Researcher: What is the target, and where is its site?

Modeller: It is KaiA, a cyanobacterial circadian clock protein, possibly just one domain. The site is a largely hydrophobic, helical surface with polar edges.

Researcher: The target sequence is: MDYEHPLTQKLKERLGYLGVYYKRNSQLFFRNLSDTEKQKLLEILKFKYREILLNYFANKHYLNQKIDEFTDTLFFTDIAISQVVEIHMELMDEFAKQLKIEGRNDEILLDYRLTLIDVMAHLCEMYRRSIPNESDIL

The starting design, a 67-residue minibinder, is: SSEEFDKYVKLGRKLLKYFGIDPYSEEVEKAFEIAEEEYEKIEDEDVKDNLGLLIIFKQLLKIILKN

Predicted structure:
């Protein structure tokens, strides 16, 4: 019986079906970009991550697509994960300042810790599947 | 190098504090030891430098998700 269970097909699609090593173009790596392009990429990443944060608890369906696009950008530019943590903390600081101006408690920002976990977990999975000699380490 | 890995440990402790978890518990220290062993197994130096925090985060995620 060649019937394939619908869950199996969803798992293949979600897991990148092939276990295929993702080839990356090192010319696009963050460390190989000019200073101008590095700054532009960091601004793009901050914008994308801000959009993820603002939508994290509102529309989960489109949120997964935004997270996938963000993590794709991180992976294919090989940017250091410490940069992602720095972007997150920067935005939390900006949001906290805005809440203070509005006279609001900033404890709501603790929920955004889930966003950071989600992004970092997605990125870890991309590296695990994409670097054939090192996949078992991740 | 152990000096480079110490930088990743420092960031890992910052993340633990951010998540409200004791950054110096016995469980955390064990997690860093495991992460360091995995980090030193990486033979490709280009990947090694970029994977340090991810290796630590993988180990710490087990602790974070228990809480």
């Amino acid at each position: 019986m060649d019937y394939e269970h619908p869950l199996t097909q969803k798992l293949k699609e979600r897991l990148g079906y092939l276990g295929v090593y993702y080839k990356r173009n090192s010319q696009l790596f963050f460390r190989n970009l000019s200073d101008t392009e590095k700054q532009k990429l960091l601004e793009i990443l901050k914008f994308k991550y801000r959009e993820i944060l603002l939508n994290y608890f509102a529309n989960k369906h489109y949120l997964n697509q935004k997270i996938d696009e963000f993590t794709d950008t991180l992976f294919f530019t090989d940017i250091a994960i410490s940069q992602v943590v720095e972007i997150h903390m920067e935005l939390m600081d900006e949001f906290a300042k805005q809440l203070k101006i509005e006279g609001r408690n900033d404890e709501i920002l603790l929920d955004y810790r889930l966003t950071l976990i989600d992004v970092m977990a997605h990125l870890c999975e991309m590296y695990r599947r994409s670097i054939p000699n090192e996949s078992d380490i991740l | 190098s152990s000096e480079e890995f110490d930088k990743y440990v420092k960031l890992g402790r910052k993340l633990l504090k951010y998540f409200g978890i004791d950054p110096y518990s016995e469980e955390v220290e064990k997690a860093f030891e495991i992460a360091e062993e995995e980090y030193e197994k990486i033979e490709d130096e280009d990947v090694k430098d970029n994977l340090g925090l991810l290796i630590i985060f993988k180990q710490l995620l087990k602790i974070i998700l228990k809480n």

How do they meet?

Modeller: The binder's first helix lies against KaiA's Val85, His88 and Arg113, and its third against Ile81, Met120, Cys124 and Tyr127. All structures and effects on binding here are computed from a predicted interface, not measured.

Researcher: What about glutamine in place of the binder's Glu38, which grazes KaiA's Ile137, and glutamate in place of Asp49, which has no steady contact?

Modeller: Predicted affinity is higher, making this variant the current lead. Gln38 rests against Ile137, perhaps more comfortably without a charge, while Glu49 stays clear. Their contributions cannot be separated.

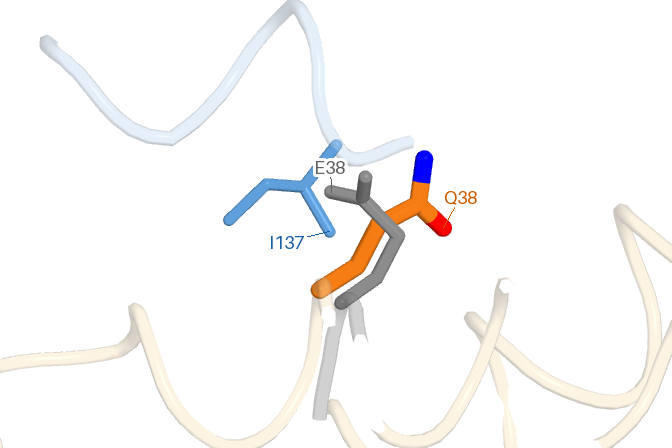
Glutamine in place of Glu38 near Ile137, with the old side chain gray, the new one orange and target residues blue. Dashes in these pictures mark polar contacts in a single prediction; the description keeps to bonds found in a majority of the models.

Researcher: Next are arginine in place of Leu11, methionine in place of Leu54 and tyrosine in place of Phe57. On KaiA, Leu11 touches Ser82; Leu54 touches Ile81, Cys124 and Tyr127; and Phe57 touches Met120 and Cys124.

Modeller: Predicted affinity is about the same, so the current lead stays. Arg11 hydrogen-bonds to Ser82, Met54 adds Leu123, and Tyr57 trades Cys124 for Ile81. Contacts lost elsewhere may offset the gains.

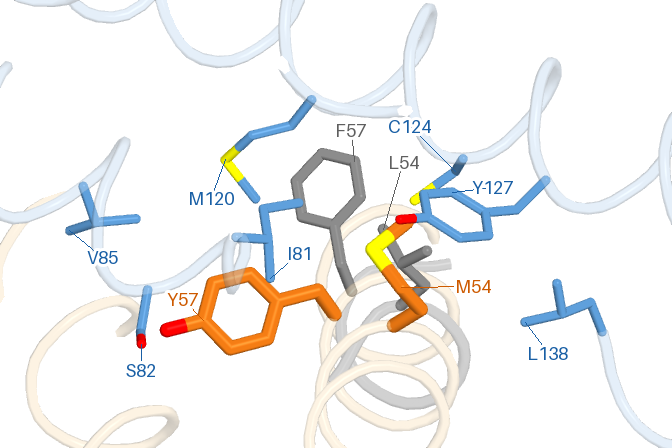
Methionine in place of Leu54 and tyrosine in place of Phe57, near the target's Ile81, Met120 and Cys124.

Researcher: And proline in place of Glu45, which touches nothing steadily, with leucine in place of Val47, which brushes KaiA's Arg24?

Modeller: This becomes the current lead, with higher predicted affinity. Leu47 reaches KaiA's Tyr21 and Ile131, plausibly through its extra length. Pro45 makes no contact but could steady the start of the third helix.

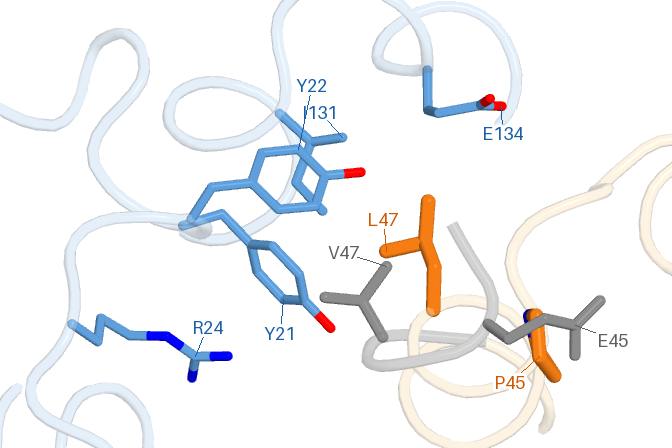
Leucine in place of Val47 and proline in place of Glu45, with the target's Tyr21 and Ile131.

Researcher: Tyr18 hydrogen-bonds to KaiA's His88 and touches Met89 and Arg113, while Phe57 now covers Ile117 and Met120. What about phenylalanine in place of Tyr18 and lysine in place of Phe57?

Modeller: Predicted affinity is far lower, with no reliable placement of the binder. Losing the hydroxyl, putting charge on a hydrophobic patch, or both could be responsible.

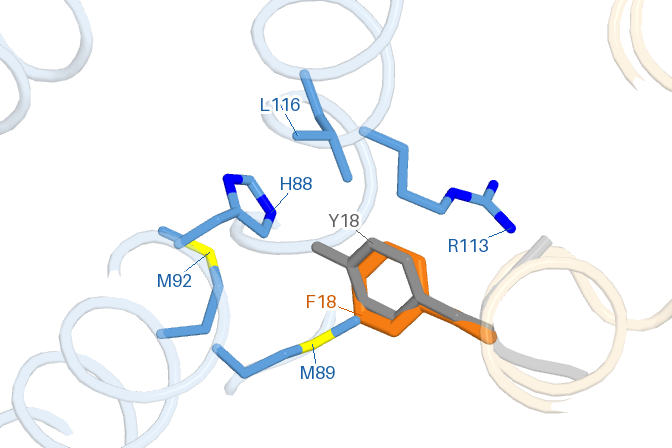
Phenylalanine in place of Tyr18, overlaid on the earlier pose near the target's His88 and Arg113.

Researcher: How about tyrosine in place of Asn50, which hydrogen-bonds to KaiA's Asp78, and glutamate in place of that same Phe57?

Modeller: The docking becomes uncertain and predicted affinity is much lower. A ring may crowd position 50, and burying glutamate is probably costly.

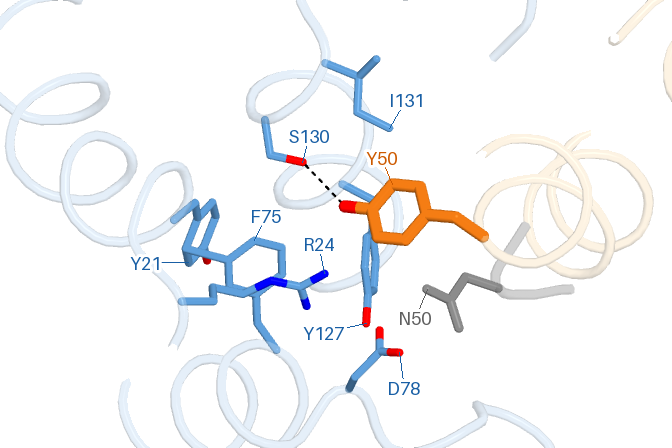
Tyrosine in place of Asn50, near the target's Asp78 and Tyr127.

Researcher: Take proline in place of Phe19, which touches KaiA's Arg113 and Ile117, and methionine in place of Leu47, which touches Tyr21 and Ile131.

Modeller: Predicted affinity is far lower, and no convincing complex emerges. Proline removes the aromatic ring and may distort the first helix, though methionine could contribute.

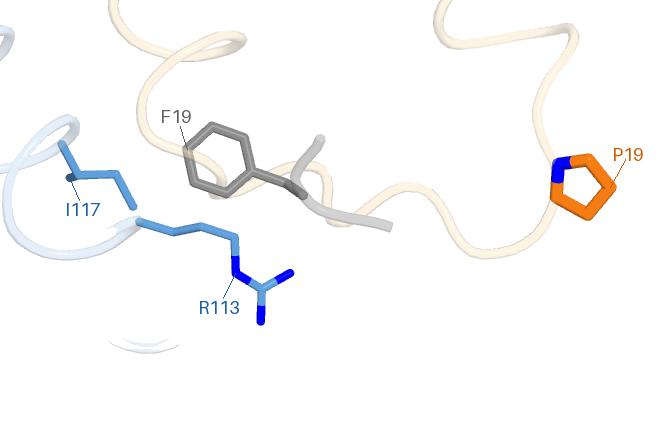
Proline in place of Phe19, overlaid on the earlier pose near the target's Arg113 and Ile117.

Researcher: What of glutamate in place of Leu15, which rests on KaiA's Val85, and leucine in place of Phe57, over Ile117 and Met120?

Modeller: The result is much lower predicted affinity, without a dependable pose. Charge likely suits Val85 poorly, and leucine may underfill the ring's space.

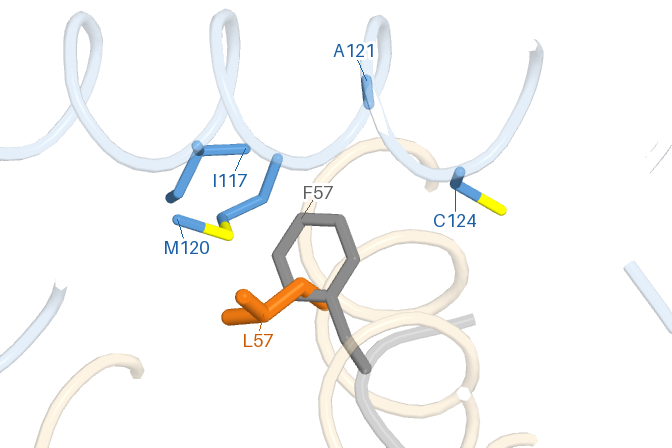
Leucine in place of Phe57, near the target's Ile117 and Met120.

Researcher: Suppose we have glycine in place of Tyr18, the partner of KaiA's His88, and tryptophan in place of Ile55, which touches Ile137?

Modeller: Predicted affinity is far lower, and the binder's position is unclear. Glycine gives up every side-chain contact and tends to loosen helices, while tryptophan may be too large.

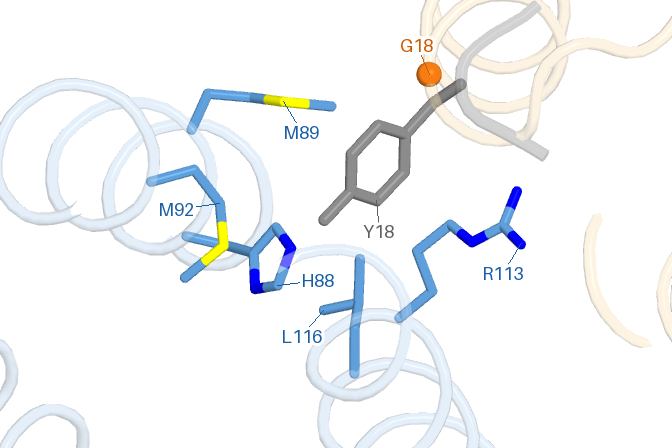
Glycine in place of Tyr18, near the target's His88, Met89 and Arg113.

Researcher: And asparagine in place of Leu15, with arginine in place of Leu54? Those leucines cover KaiA's Val85 and the patch around Cys124, respectively.

Modeller: Predicted affinity is lower, and the binder docks differently. Asn15 has no steady partner, while Arg54 touches KaiA's Tyr21 and Asp68 and forms a salt bridge with Asp72. The original hydrophobic surface probably disfavors these polar groups.

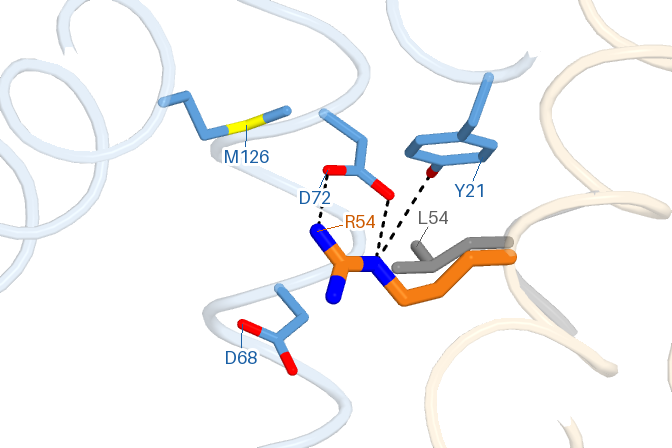
Arginine in place of Leu54 near the target's Tyr21, Asp68 and Asp72, with the old binder overlaid on the new pose.

Researcher: What about tryptophan in place of Lys58, which touches KaiA's Leu138 and hydrogen-bonds to its backbone?

Modeller: That substitution alone gives lower predicted affinity. Trp58 retains both interactions and adds Cys124, so contacts do not explain it. Lysine's charge may suit the carboxylate ending the modelled target chain.

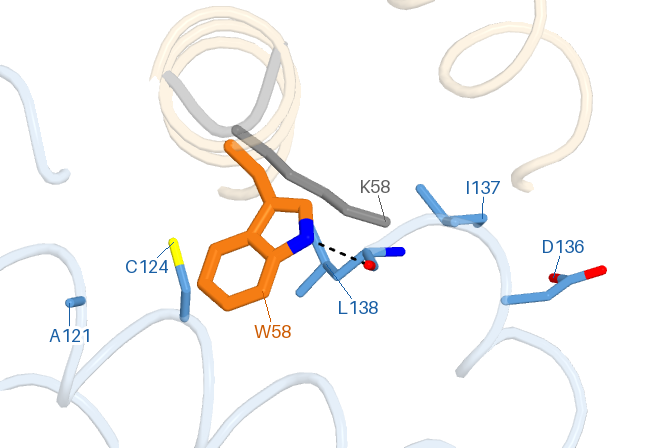
Tryptophan in place of Lys58, near the target's Cys124 and Leu138.

Researcher: Consider phenylalanine in place of Asn50, the partner of KaiA's Asp78, and glutamine in place of Leu54, against Ile81, Cys124 and Tyr127.

Modeller: Predicted affinity is much lower, with no trustworthy arrangement. The likely trouble is swapped chemistry: a hydrophobic ring at a hydrogen-bonding position and an amide at a hydrophobic one.

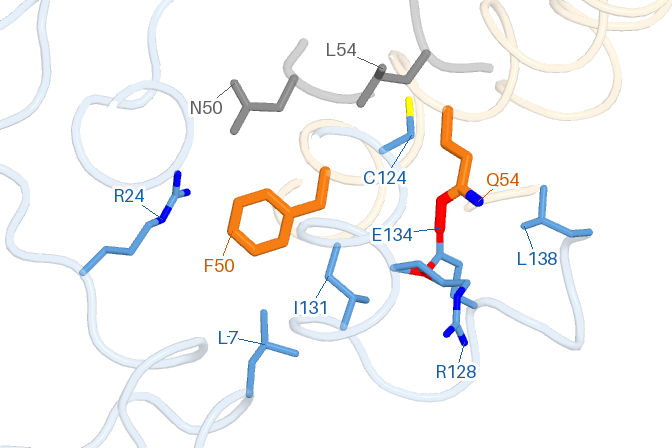
Glutamine in place of Leu54 and phenylalanine in place of Asn50, with the target's Arg24, Cys124 and Ile131.

Researcher: How about glutamate in place of Asp46, which lacks a steady contact, and phenylalanine in place of Leu53, which touches KaiA's Ile81?

Modeller: Predicted affinity comes out lower. Glu46 forms a salt bridge with KaiA's Arg31 and Phe53 adds Met120, but the binder's Leu15 loses Val85 and Leu54 loses Ile81. The ring may push its neighbors away.

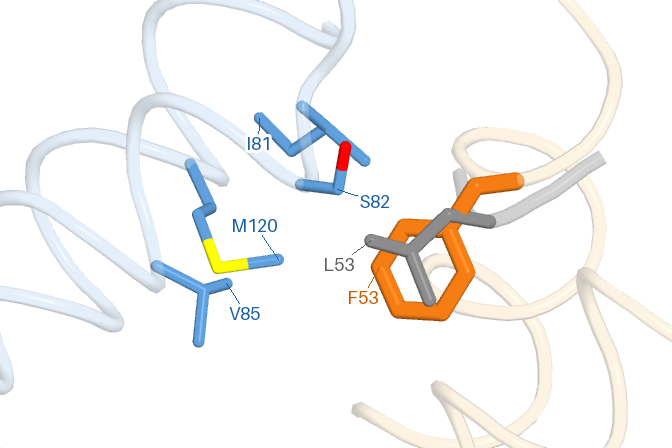
Phenylalanine in place of Leu53, near the target's Ile81 and Met120.

Researcher: Next is isoleucine in place of Phe19, on KaiA's Arg113 and Ile117, with phenylalanine in place of Leu54, on the patch around Cys124.

Modeller: Predicted affinity is far lower. Ile19 keeps Ile117 and a backbone hydrogen bond to Arg113 but stops packing against that arginine, while Phe54 adds Leu123. These small shifts hardly explain the drop, though the ring may fit awkwardly.

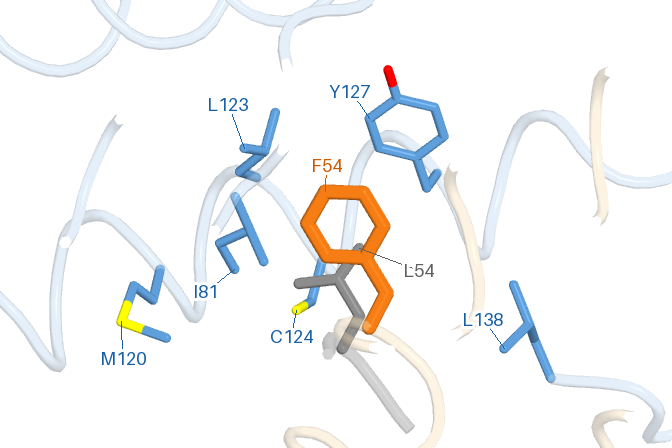
Phenylalanine in place of Leu54, near the target's Ile81, Leu123 and Tyr127.

Researcher: And alanine in place of Leu16, which has no steady contact with KaiA?

Modeller: Higher predicted affinity makes this the current lead. Ala16 also stays clear, while the binder's Ile55 gains KaiA's Leu138 and Leu11 leaves Ser82. The benefit seems indirect, perhaps from how the binder's helices settle together.

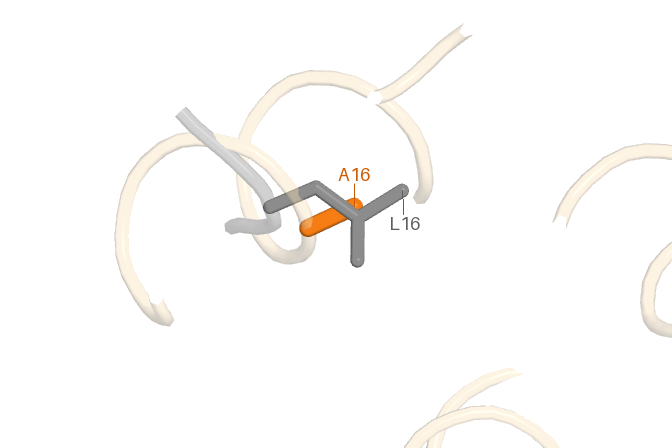
Alanine in place of Leu16, with no target residue close enough to draw.

Researcher: What about aspartate in place of Ser2 and lysine in place of Leu65, both off the interface?

Modeller: Predicted affinity is essentially unchanged, and the current lead stands. Neither new residue engages KaiA, which probably explains it.

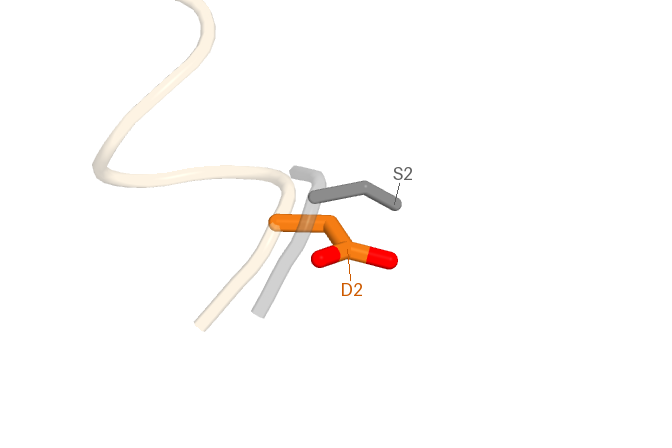
Aspartate in place of Ser2, with no target residue close enough to draw.

Researcher: Take methionine in place of Tyr18 and tyrosine in place of Phe19, where the old rings span KaiA's His88, Met89, Arg113 and Ile117.

Modeller: Here predicted affinity is lower. Met18 adds Leu116 and Tyr19 hydrogen-bonds to Arg113's backbone, but the hydrogen bond to His88 disappears. Packing alone may not replace it.

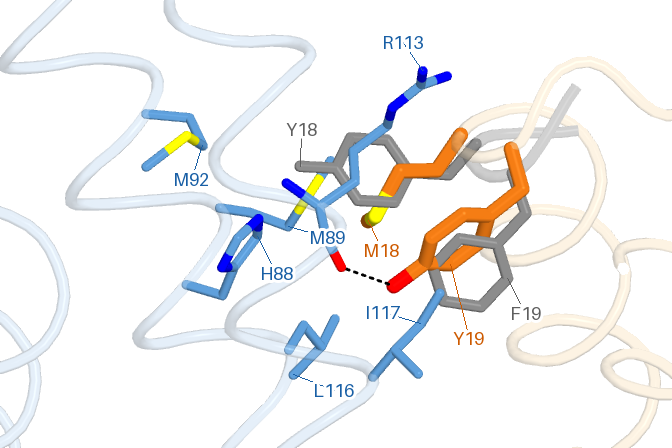
Methionine in place of Tyr18 and tyrosine in place of Phe19, near the target's His88, Arg113 and Ile117.

Researcher: What of glutamine in place of Leu15, glutamate in place of Tyr18 and alanine in place of Leu51? These touch KaiA's Val85, the His88 region, and Tyr127 with Ile131, respectively.

Modeller: Predicted affinity is far lower, with the docking unresolved. Stripping hydrophobic surface from both contacting helices is the likely cause.

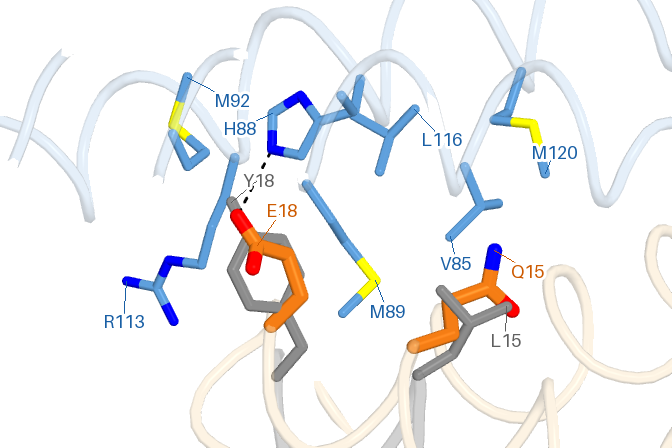
Glutamate in place of Tyr18 and glutamine in place of Leu15, near the target's Val85 and His88.

Researcher: Consider isoleucine in place of Phe32 and lysine in place of Glu37, both off the interface, plus serine in place of Asn50, now hydrogen-bonded to KaiA's Asp78 and Tyr127.

Modeller: Predicted affinity is higher, and the variant becomes the current lead. Ser50 keeps the Asp78 bond and rests against Tyr127, while the binder's Leu15 gains Met120. A small polar residue may fit well, but Ile32 and Lys37, though still out of contact, could share the credit.

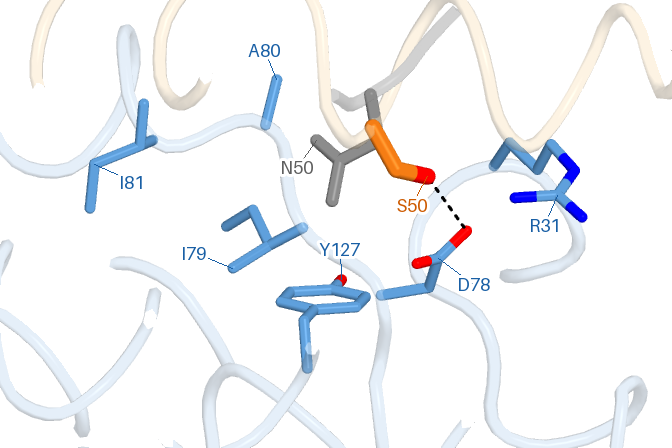
Serine in place of Asn50, near the target's Asp78 and Tyr127.

Researcher: And tyrosine in place of Leu47, phenylalanine in place of Leu53 and tyrosine in place of Leu54? On KaiA, Leu47 touches Ile131 and Glu134, Leu53 touches Ile81 and Ser82, and Leu54 covers the patch around Cys124.

Modeller: Predicted affinity is much lower. Tyr47 only skims the target, Phe53 loses Ser82, and Tyr54 trades Ile81 and Leu123 for Leu138. A salt bridge from the binder's Asp46 to KaiA's Arg31 also goes. The rings probably crowd this face.

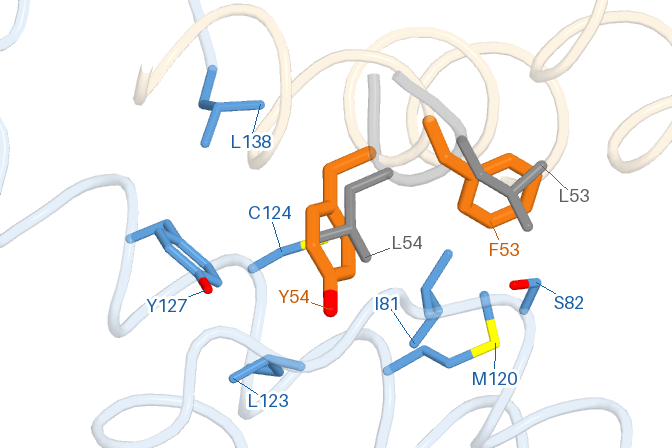
Tyrosine in place of Leu54 and phenylalanine in place of Leu53, near the target's Ile81, Cys124 and Tyr127.

Researcher: Which design is best overall?

Modeller: The current lead, carrying Ala16, Ile32, Lys37, Gln38, Pro45, Leu47, Glu49 and Ser50. Its predicted affinity is far higher than the starting design's, and its interface is confidently modelled. Its sequence is: SSEEFDKYVKLGRKLAKYFGIDPYSEEVEKAIEIAEKQYEKIEDPDLKESLGLLIIFKQLLKIILKN

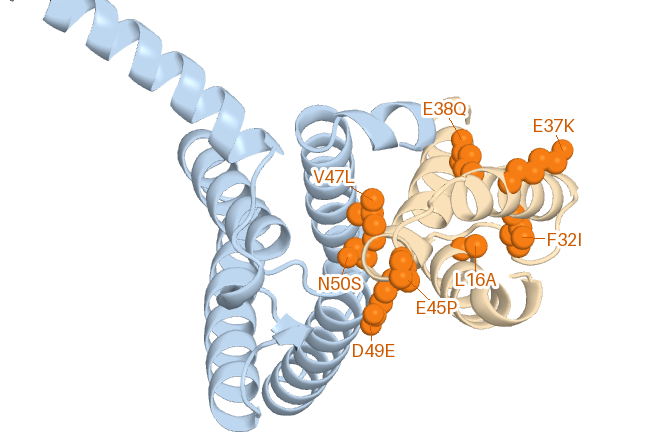
The final complex, with the target pale blue, the binder pale orange and side chains that differ from the start as orange spheres.

Researcher: So what does KaiA want from a binder?

Modeller: On the binder's first helix, the predictions favor Leu15 against KaiA's Val85 and Met120, Tyr18 hydrogen-bonding to His88, and Phe19 over Leu116 and Ile117. On the third, they favor leucines at 47, 51, 53 and 54 across KaiA's Ile81, Cys124, Tyr127 and Ile131, and an aromatic residue at 57 over Met120. At the edges, they favor a small polar residue at 50 for KaiA's Asp78 and lysine at 58 for its Leu138 backbone.

Since most substitutions come in groups, individual rules are inferences. The predictions argue against polar residues at 15 and 54, charge at 57, losing Tyr18 or Phe19, and bulky rings at 50, 53, 54 and 58, even where those rings add contacts.